Mutating a nanobody against an Actinomycetes SPOR domain-containing protein

The target is a SPOR domain-containing protein from Actinomycetes.

Target sequence: MARLMHVTSPEVFRAIVTTSTDGRPDFVLIYGPFEDKRQASAAITRAKRDPQRWYYGDPKPTVTGTVQRAALVWEDVE

Starting nanobody, numbered sequentially along the chain: QVQLVETGGGLVQPGGSLRLSCTASGFTFYALQETWYRQAPGKQRELVAVITIENGKTNYTDSVRGRFTISRDNTKNMVYLQMNSLKPEDTAVYYCNVPGYNSWGQGTQVTVSS

The two are predicted to dock like this:
């Protein structure tokens, strides 16, 4: 089912999640877009609790995250 | 519901190549990144490659860097994984997804064996 954006929500949010494991390159996952910043915050919380790993068997990595906001601007398409 | 469909798997000899494709149905594309994962028998699903749609930047797990290339055709909303110099260790079911999406396709089997 396609996600419908709420008409009265002029902005969207995303979570930028950086995963760091000793001896491995960092990687960034971007969750979203979300209509509610709490969804982006929840994505960071879940990523800290159950982090993604490059390698099977790696130790639990360190996860940091930030939430970013973007304004929606409607323009005519010509 | 979004359905992710992976194709292009098969049986190849070591050193061979395959190109996997990912299509999506039932939604408007608004993903910020697209990913490839793989799962070998008895192992956890692991992240293989990521592409950021906005800028085309890519990242890979070390074991595939230099051999695999993730790419996107924006005109067709298709995501690809070009796999070169395949090794038996690459044998797995490969899945495409987006970060945070909780549903998985059936995947496509890649078997690298002599």
């Amino acid at each position: 089912m396609a996600r419908l954006m709420h008409v009265t929500s002029p902005e969207v949010f995303r979570a930028i999640v950086t995963t760091s494991t000793d001896g491995r390159p960092d990687f960034v996952l971007i969750y979203g877009p979300f209509e509610d910043k709490r969804q982006a915050s929840a994505a960071i919380t879940r990523a800290k609790r159950d982090p993604q790993r490059w390698y099977y068997g790696d130790p639990k990595p360190t996860v940091t995250g930030t939430v970013q906001r973007a304004a929606l601007v409607w323009e005519d398409v010509e | 519901q979004v359905q992710l469909v992976e194709t292009g798997g098969g049986l190849v000899q070591p050193g061979g190549s395959l190109r996997l494709s990912c299509t999506a149905s039932g939604f408007t594309f608004y993903a910020l990144q697209e990913t490839w994962y793989r799962q070998a028998p008895g192992k956890q699903r692991e992240l293989v490659a990521v592409i950021t749609i906005e800028n085309g930047k890519t990242n890979y797990t070390d074991s595939v860097r230099g051999r695999f290339t993730i790419s996107r055709d924006n005109t067709k909303n298709m995501v690809y994984l070009q796999m070169n110099s395949l090794k038996p260790e690459d044998t797995a079911v490969y899945y495409c997804n987006v970060p945070g999406y909780n549903s998985w396709g059936q995947g496509t089997q890649v078997t690298v064996s002599s």

All structures here are computed, and whether a mutation strengthens, weakens or maintains binding is likewise a prediction, not a measurement.

Round 1 makes F27L/P99N in the nanobody, and the result is predicted to bind better than the starting design. P99 lies against target L29, I30 and Y31, whereas N99 hydrogen-bonds to the backbone of target G32 through both its main chain and its side chain. Proline has no amide hydrogen to donate, so asparagine plausibly suits this exposed backbone better. The pose shifts, bringing binder F29 onto target P33 and binder V50 onto target L29. Binder position 27 makes no lasting contact either way, though an indirect contribution is possible. This variant becomes the baseline.

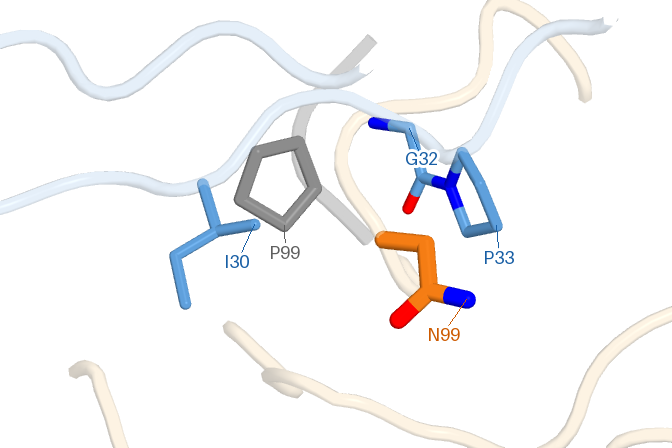
P99N near target I30, G32 and P33, with the old binder laid onto the new pose; the old side chain is gray, the new one orange and the target residues blue. The close-ups each come from a single predicted structure, whose polar contacts are dashed; the description keeps to bonds found in a majority of the models.

In round 2, Q33R/N99M ranks far worse than the baseline. Binder Q33 hydrogen-bonds to the backbone of target V28 and I30 and rests against target L29 and I30. Its amide can both donate and accept hydrogen bonds, which suits the edge of a strand. Arginine's side chain only donates, and methionine lacks the amide that N99 offers target G32. The variant has no reliable pose, so these explanations are inferred from the baseline.

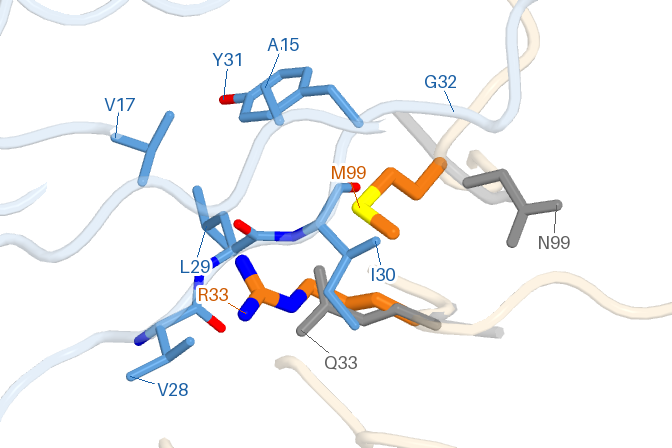
Q33R/N99M laid onto the earlier pose, beside target V28 through G32.

Round 3 tries Y101N/N102S, which the calculation strongly disfavors. In the baseline, binder Y101 covers target G32, P33 and F34 and hydrogen-bonds to the backbone of that proline, while binder N102 has no persistent partner. Losing the aromatic ring seems the likelier cause, but the mutations are not separated and the variant cannot be placed with confidence.

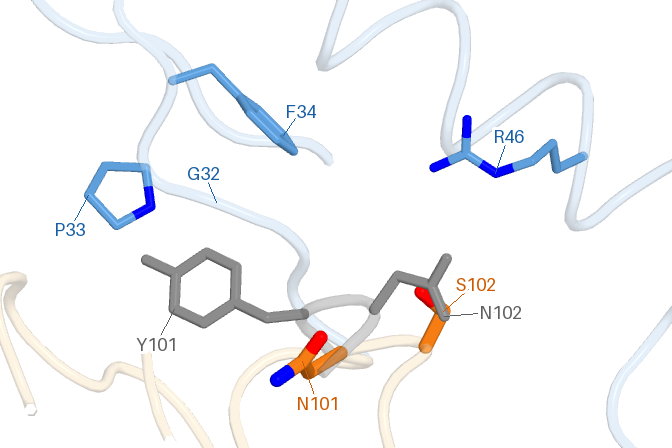
Y101N/N102S with target G32, P33, F34 and R46.

Q33M/G100S, in round 4, is predicted to destabilize the complex greatly. Methionine is about as long as glutamine but cannot reproduce its hydrogen bonds to the target strand. Binder G100 only grazes target I30 and Y31, and serine might crowd that spot or restrict the CDR3 loop. No dependable pose emerges to distinguish these possibilities.

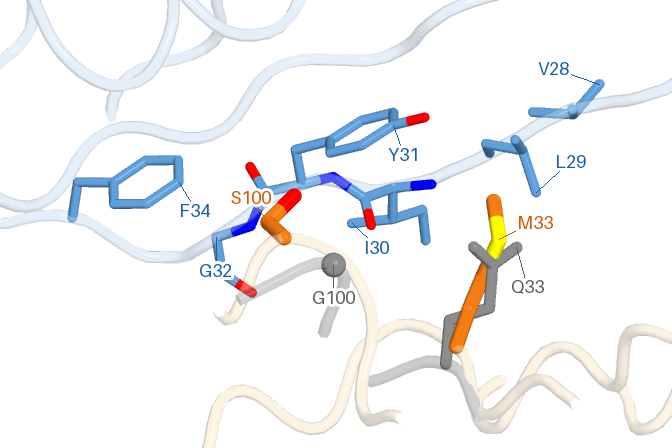
Q33M/G100S superposed on the earlier pose, near target V28 through G32 and F34.

Round 5 introduces T52V/G100F and gives a much poorer predicted binder. Both positions lie at the margin of the contact, with binder T52 brushing target I30. Valine keeps threonine's shape but removes its hydroxyl, and phenylalanine puts a large ring where there was no side chain. The sparse baseline contacts do not explain so large a loss, and the variant's placement is uncertain.

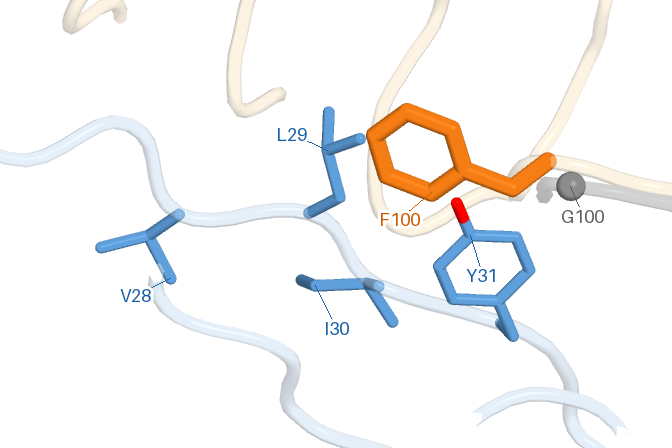
G100F laid onto the earlier pose, with target V28 through Y31.

With N99P/G100P in round 6, the nanobody is predicted to bind far worse. Proline at 99 removes the donors that asparagine offers to target G32, and consecutive prolines sharply restrict the shape of CDR3. The starting design has a defined interface with P99, whereas this variant has no trustworthy pose, so losing the flexible G100 may add to the damage.

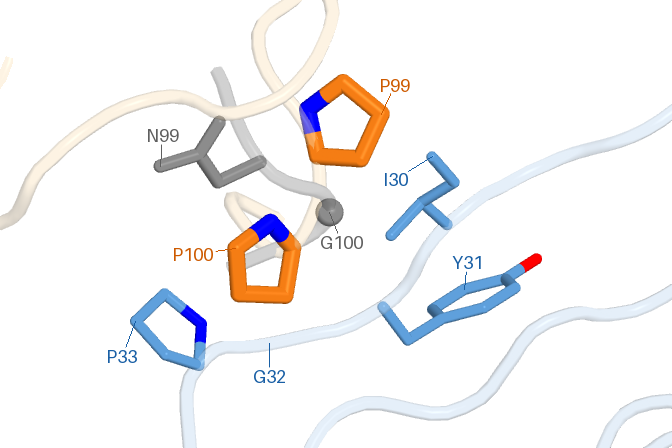
N99P/G100P alongside target I30 through P33.

Round 7 brings V50I/N59S, which is favored by the calculation. Binder I50 keeps valine's contacts with target F27 and L29, and its extra carbon may fill this hydrophobic patch more fully. Binder N59 hydrogen-bonds to the backbone of target D26 and touches target F27; S59 gives up both and just reaches target W54. The pair thus gains despite a lost hydrogen bond, and both mutations enter the baseline.

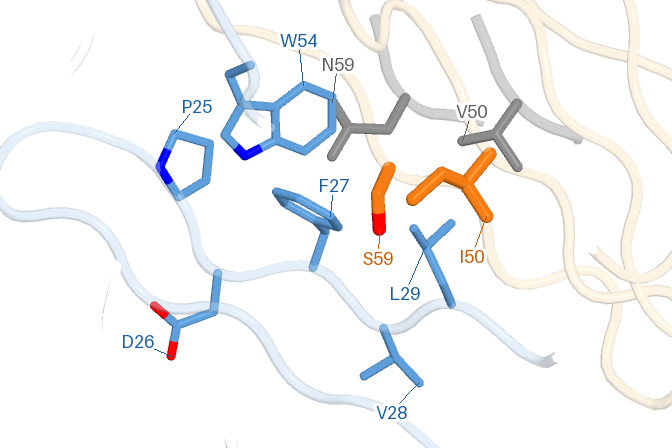
V50I/N59S among target D26, F27, L29 and W54.

In round 8, I50F/Y101D ranks far below the new baseline. Phenylalanine may be too bulky for the space that I50 occupies against target F27 and L29. Aspartate puts a short, charged group in place of the ring that lies on target G32 and F34. Either could be responsible, and the model settles on no convincing arrangement.

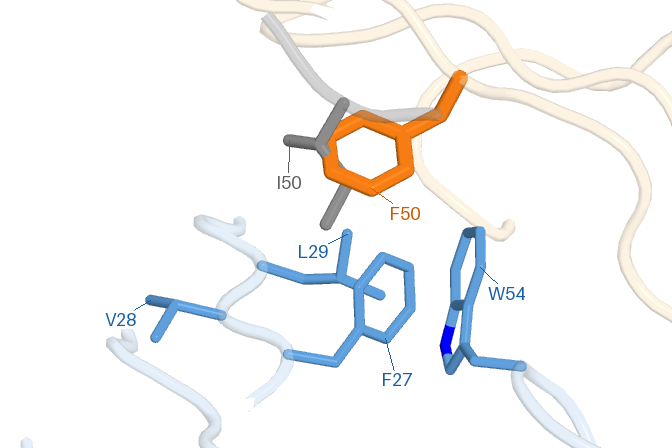
I50F with target F27, V28, L29 and W54.

Round 9 tests F29D/L32K, a pair predicted to destabilize the complex severely. Binder F29 sits against target V12 and P33, and binder L32 leans on the same proline. Burying charges on this nonpolar surface would cost their hydration, a reasonable explanation although there is no reliable structure of the variant to check.

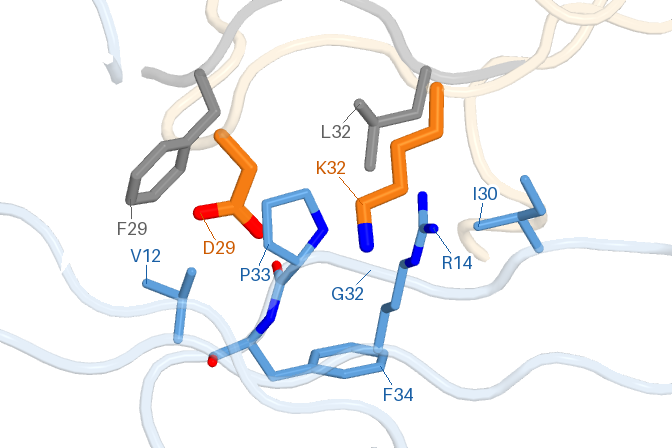
F29D/L32K placed on the earlier pose, near target V12, R14 and P33.

I50L/E54N follows in round 10 and is a far poorer predicted binder. Leucine matches isoleucine in volume but branches differently, which could spoil the fit against target F27 and L29. Binder E54, salt-bridged to target R14 in the starting design, only skims it in the baseline, though its charge may still attract the arginine. The variant's pose is unresolved, as is the division of blame.

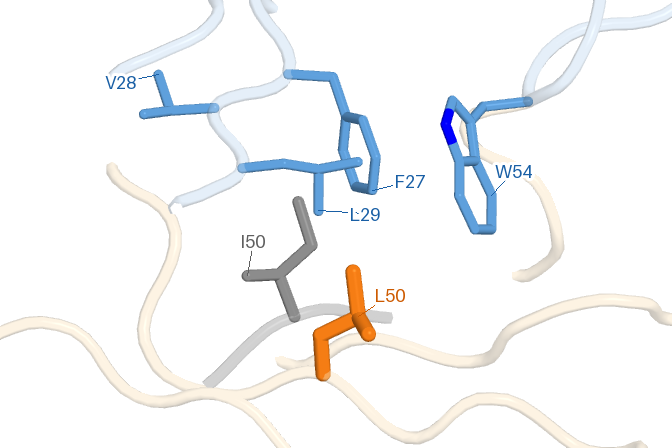
I50L beside target F27, V28, L29 and W54.

Round 11 makes Q33V/S59Y, which ranks worse. The nanobody adopts a different pose, with V33 against target Y31 and Y59 against target F27. Valine's side chain cannot make glutamine's hydrogen bonds to target V28 and I30, and the rearrangement suggests that those bonds help hold the nanobody in register along the strand.

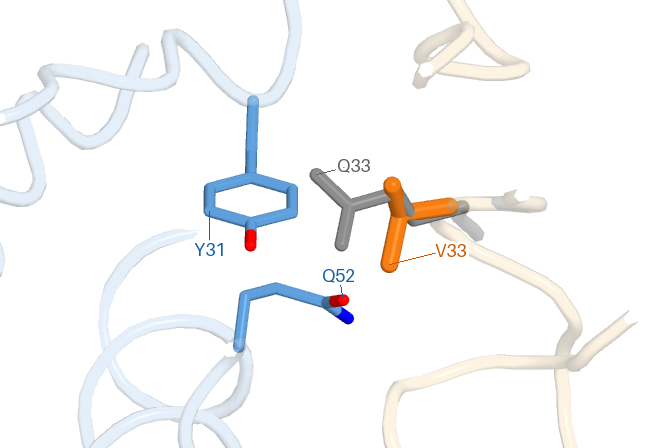
Q33V with target Y31 and Q52, the old binder laid onto the new pose.

In round 12, Y30S/L32Q is predicted to stabilize the complex. Binder Q32 preserves leucine's contact with target P33 and adds a hydrogen bond to target R14. Glutamine seems suited to this mixed surface, with methylenes for the proline and an amide oxygen for the arginine. Binder Y30 has no stable contact in the baseline, and S30 only brushes target P33, so its share is unclear. Both mutations are carried forward.

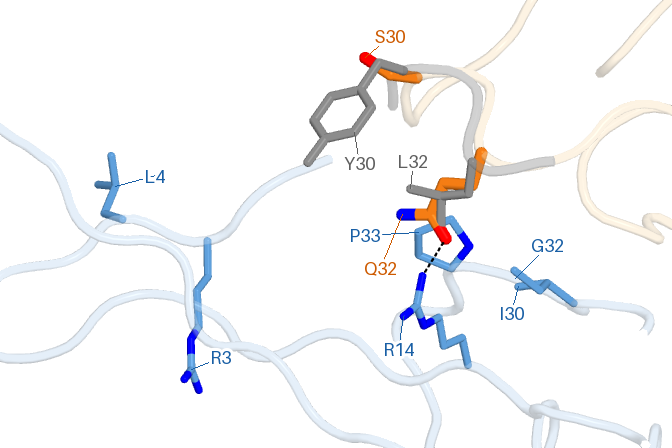
Y30S/L32Q near target R14, I30, G32 and P33.

Round 13 applies F29Y/Q32F, and the variant is predicted to bind worse than this baseline. Binder Y29 stays on target V12 and P33, reaches target V7, and hydrogen-bonds to target E35, which F29 simply touches. Binder F32 still meets target P33 but loses the hydrogen bond to target R14. That loss may outweigh the new contacts, or the added hydroxyl may carry a cost of its own.

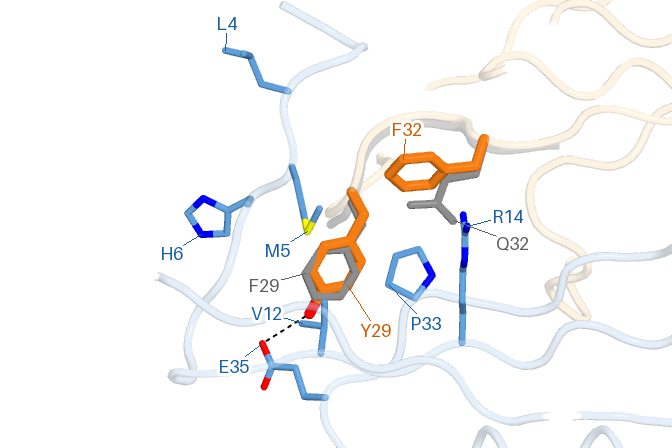
F29Y/Q32F with target V12, R14, P33 and E35.

Round 14 restores two starting residues through Q32L/N99P, and the calculation disfavors it. Binder L32 spreads over target R14, I30, G32 and P33 without hydrogen-bonding to the arginine, and P99 trades the main-chain bond to target G32 for contact with target Y31. Elsewhere, binder F29 leaves target V12 and E35, while binder Y37 and T61 gain hydrogen bonds to target Q52 and Y55, respectively. These framework gains apparently do not repay what the loops lose.

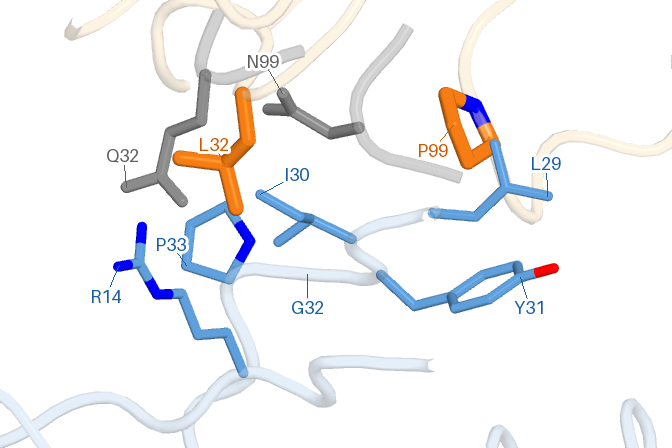
Q32L/N99P beside target R14 and L29 through P33.

F29V/Y101L, in round 15, ranks far worse. The two baseline rings flank the same target loop, F29 touching target V12, P33 and E35, and Y101 touching target G32 and F34. The smaller replacements remain hydrophobic yet yield no credible pose, which suggests that hydrophobicity alone is insufficient at one or both positions.

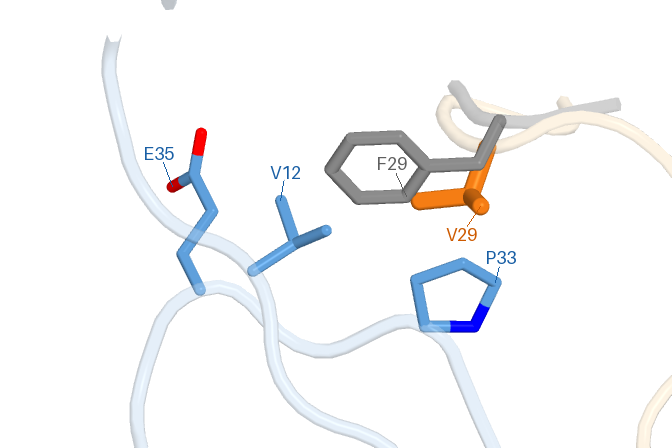
F29V laid onto the earlier pose, with target V12, P33 and E35.

Round 16 combines T52I/S59N and is predicted to bind much worse. Binder N59 contacts target F27 where S59 now rests on target W54, and binder I52 only grazes target V28 and I30. Binder Q33 loses its hydrogen bond to target V28, and some framework contacts with target Y55 and Y56 are lost or rearranged. Since earlier baselines accommodate N59, the larger residue at 52 may be disturbing the fit along the strand, although it is not tested alone.

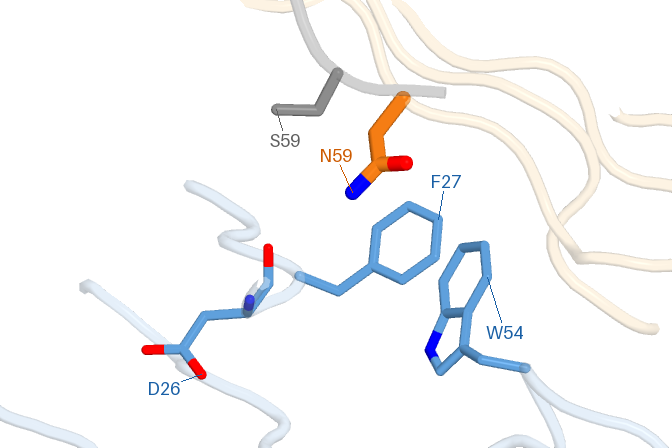
S59N near target D26, F27 and W54.

In round 17, Q33Y/T35M is heavily disfavored by the calculation. A rigid tyrosine ring is unlikely to reproduce the way Q33 meets the target backbone. Binder T35 makes only slight contact with target L29, and a longer methionine could crowd it. Both readings are tentative because the variant is not confidently positioned.

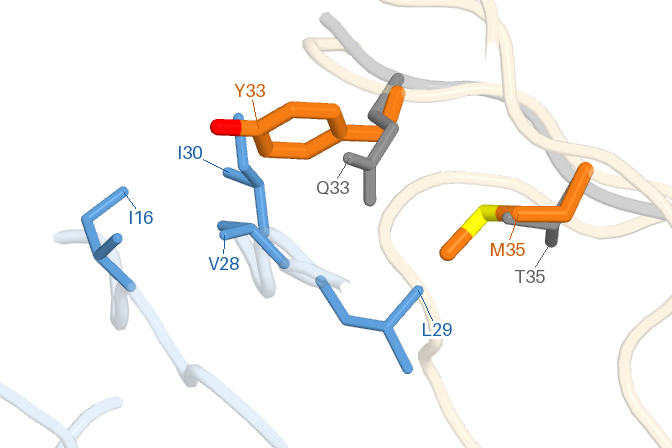
Q33Y/T35M superposed on the earlier pose, with target I16, V28, L29 and I30.

Round 18 tries Q33F/G100F, giving a much poorer predicted binder. It removes the amide that bonds to target V28 and I30 and adds two rings beside the same strand. No reliable pose results, consistent with lost hydrogen bonds, crowding or both.

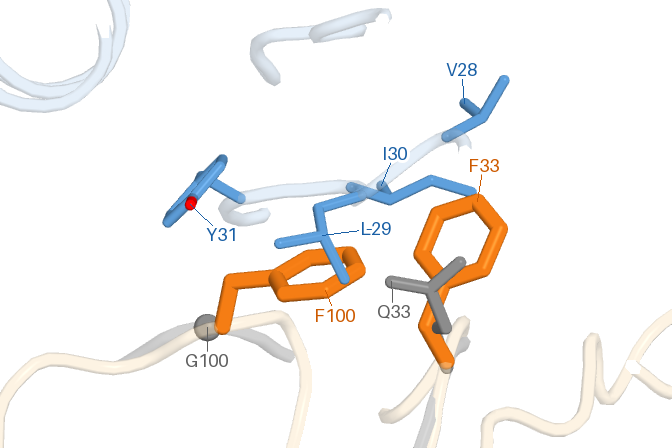
Q33F/G100F placed on the earlier pose, along target V28 through Y31.

Round 19 makes E54G/Y101P, which is predicted to destabilize the complex substantially. Binder P101 touches target Y31 but gives up tyrosine's contacts with target G32 and F34 and its hydrogen bond to the backbone of target P33. Binder G54 loses the glancing contact with target R14, and binder F29 slips off target E35. A new main-chain hydrogen bond between binder G100 and target I30 apparently cannot compensate.

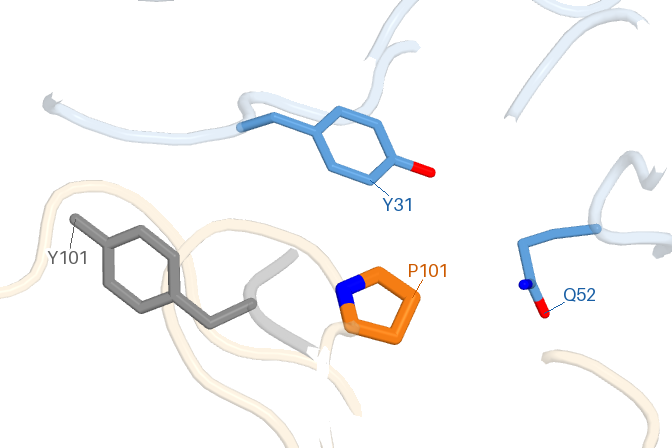
Y101P with target Y31 and Q52, the old binder laid onto the new pose.

The best design is therefore the baseline from round 12, carrying F27L/Y30S/L32Q/V50I/N59S/P99N. It ranks far better than the starting nanobody, and its interface is predicted with confidence.

Final sequence: QVQLVETGGGLVQPGGSLRLSCTASGLTFSAQQETWYRQAPGKQRELVAIITIENGKTSYTDSVRGRFTISRDNTKNMVYLQMNSLKPEDTAVYYCNVNGYNSWGQGTQVTVSS

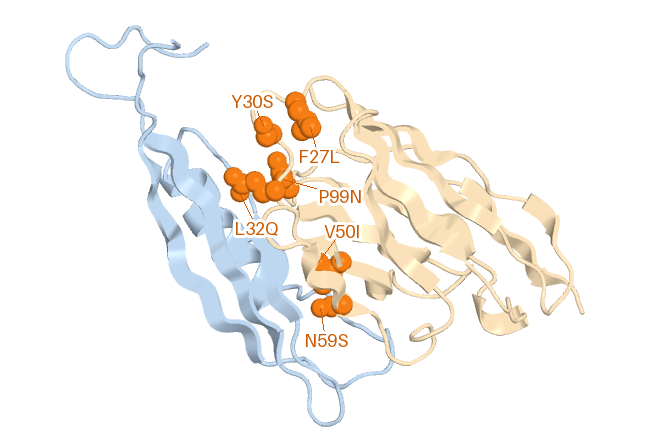
The whole final complex, with the target pale blue, the binder pale orange and the side chains that differ from the start as orange spheres.

Against this target, the predictions favor a binder that hydrogen-bonds to the backbone running from target V28 to P33. Glutamine at binder position 33 serves target V28 and I30, asparagine at 99 pairs its main chain with target G32, and glutamine at 32 bonds to target R14 while resting on target P33. Around these bonds they favor closely fitted hydrophobic groups: phenylalanine at 29 on target V12 and P33, tyrosine at 101 on target G32 and F34, and isoleucine at 50 on target F27 and L29. A small serine at 59 meets target W54, and binder framework residues Y37, K43, E46, L47 and T61, never varied here, engage the target loop from Q52 to Y56.

The calculation disfavors variants that replace binder Q33 or Y101, put charges at 29 and 32, introduce proline at 99 to 101, add a side chain at G100, exchange T52 for a hydrophobic residue, remove the charge of E54, or use leucine or phenylalanine at 50. Because every round changes two residues together, each of these single-position preferences remains an inference from paired predictions.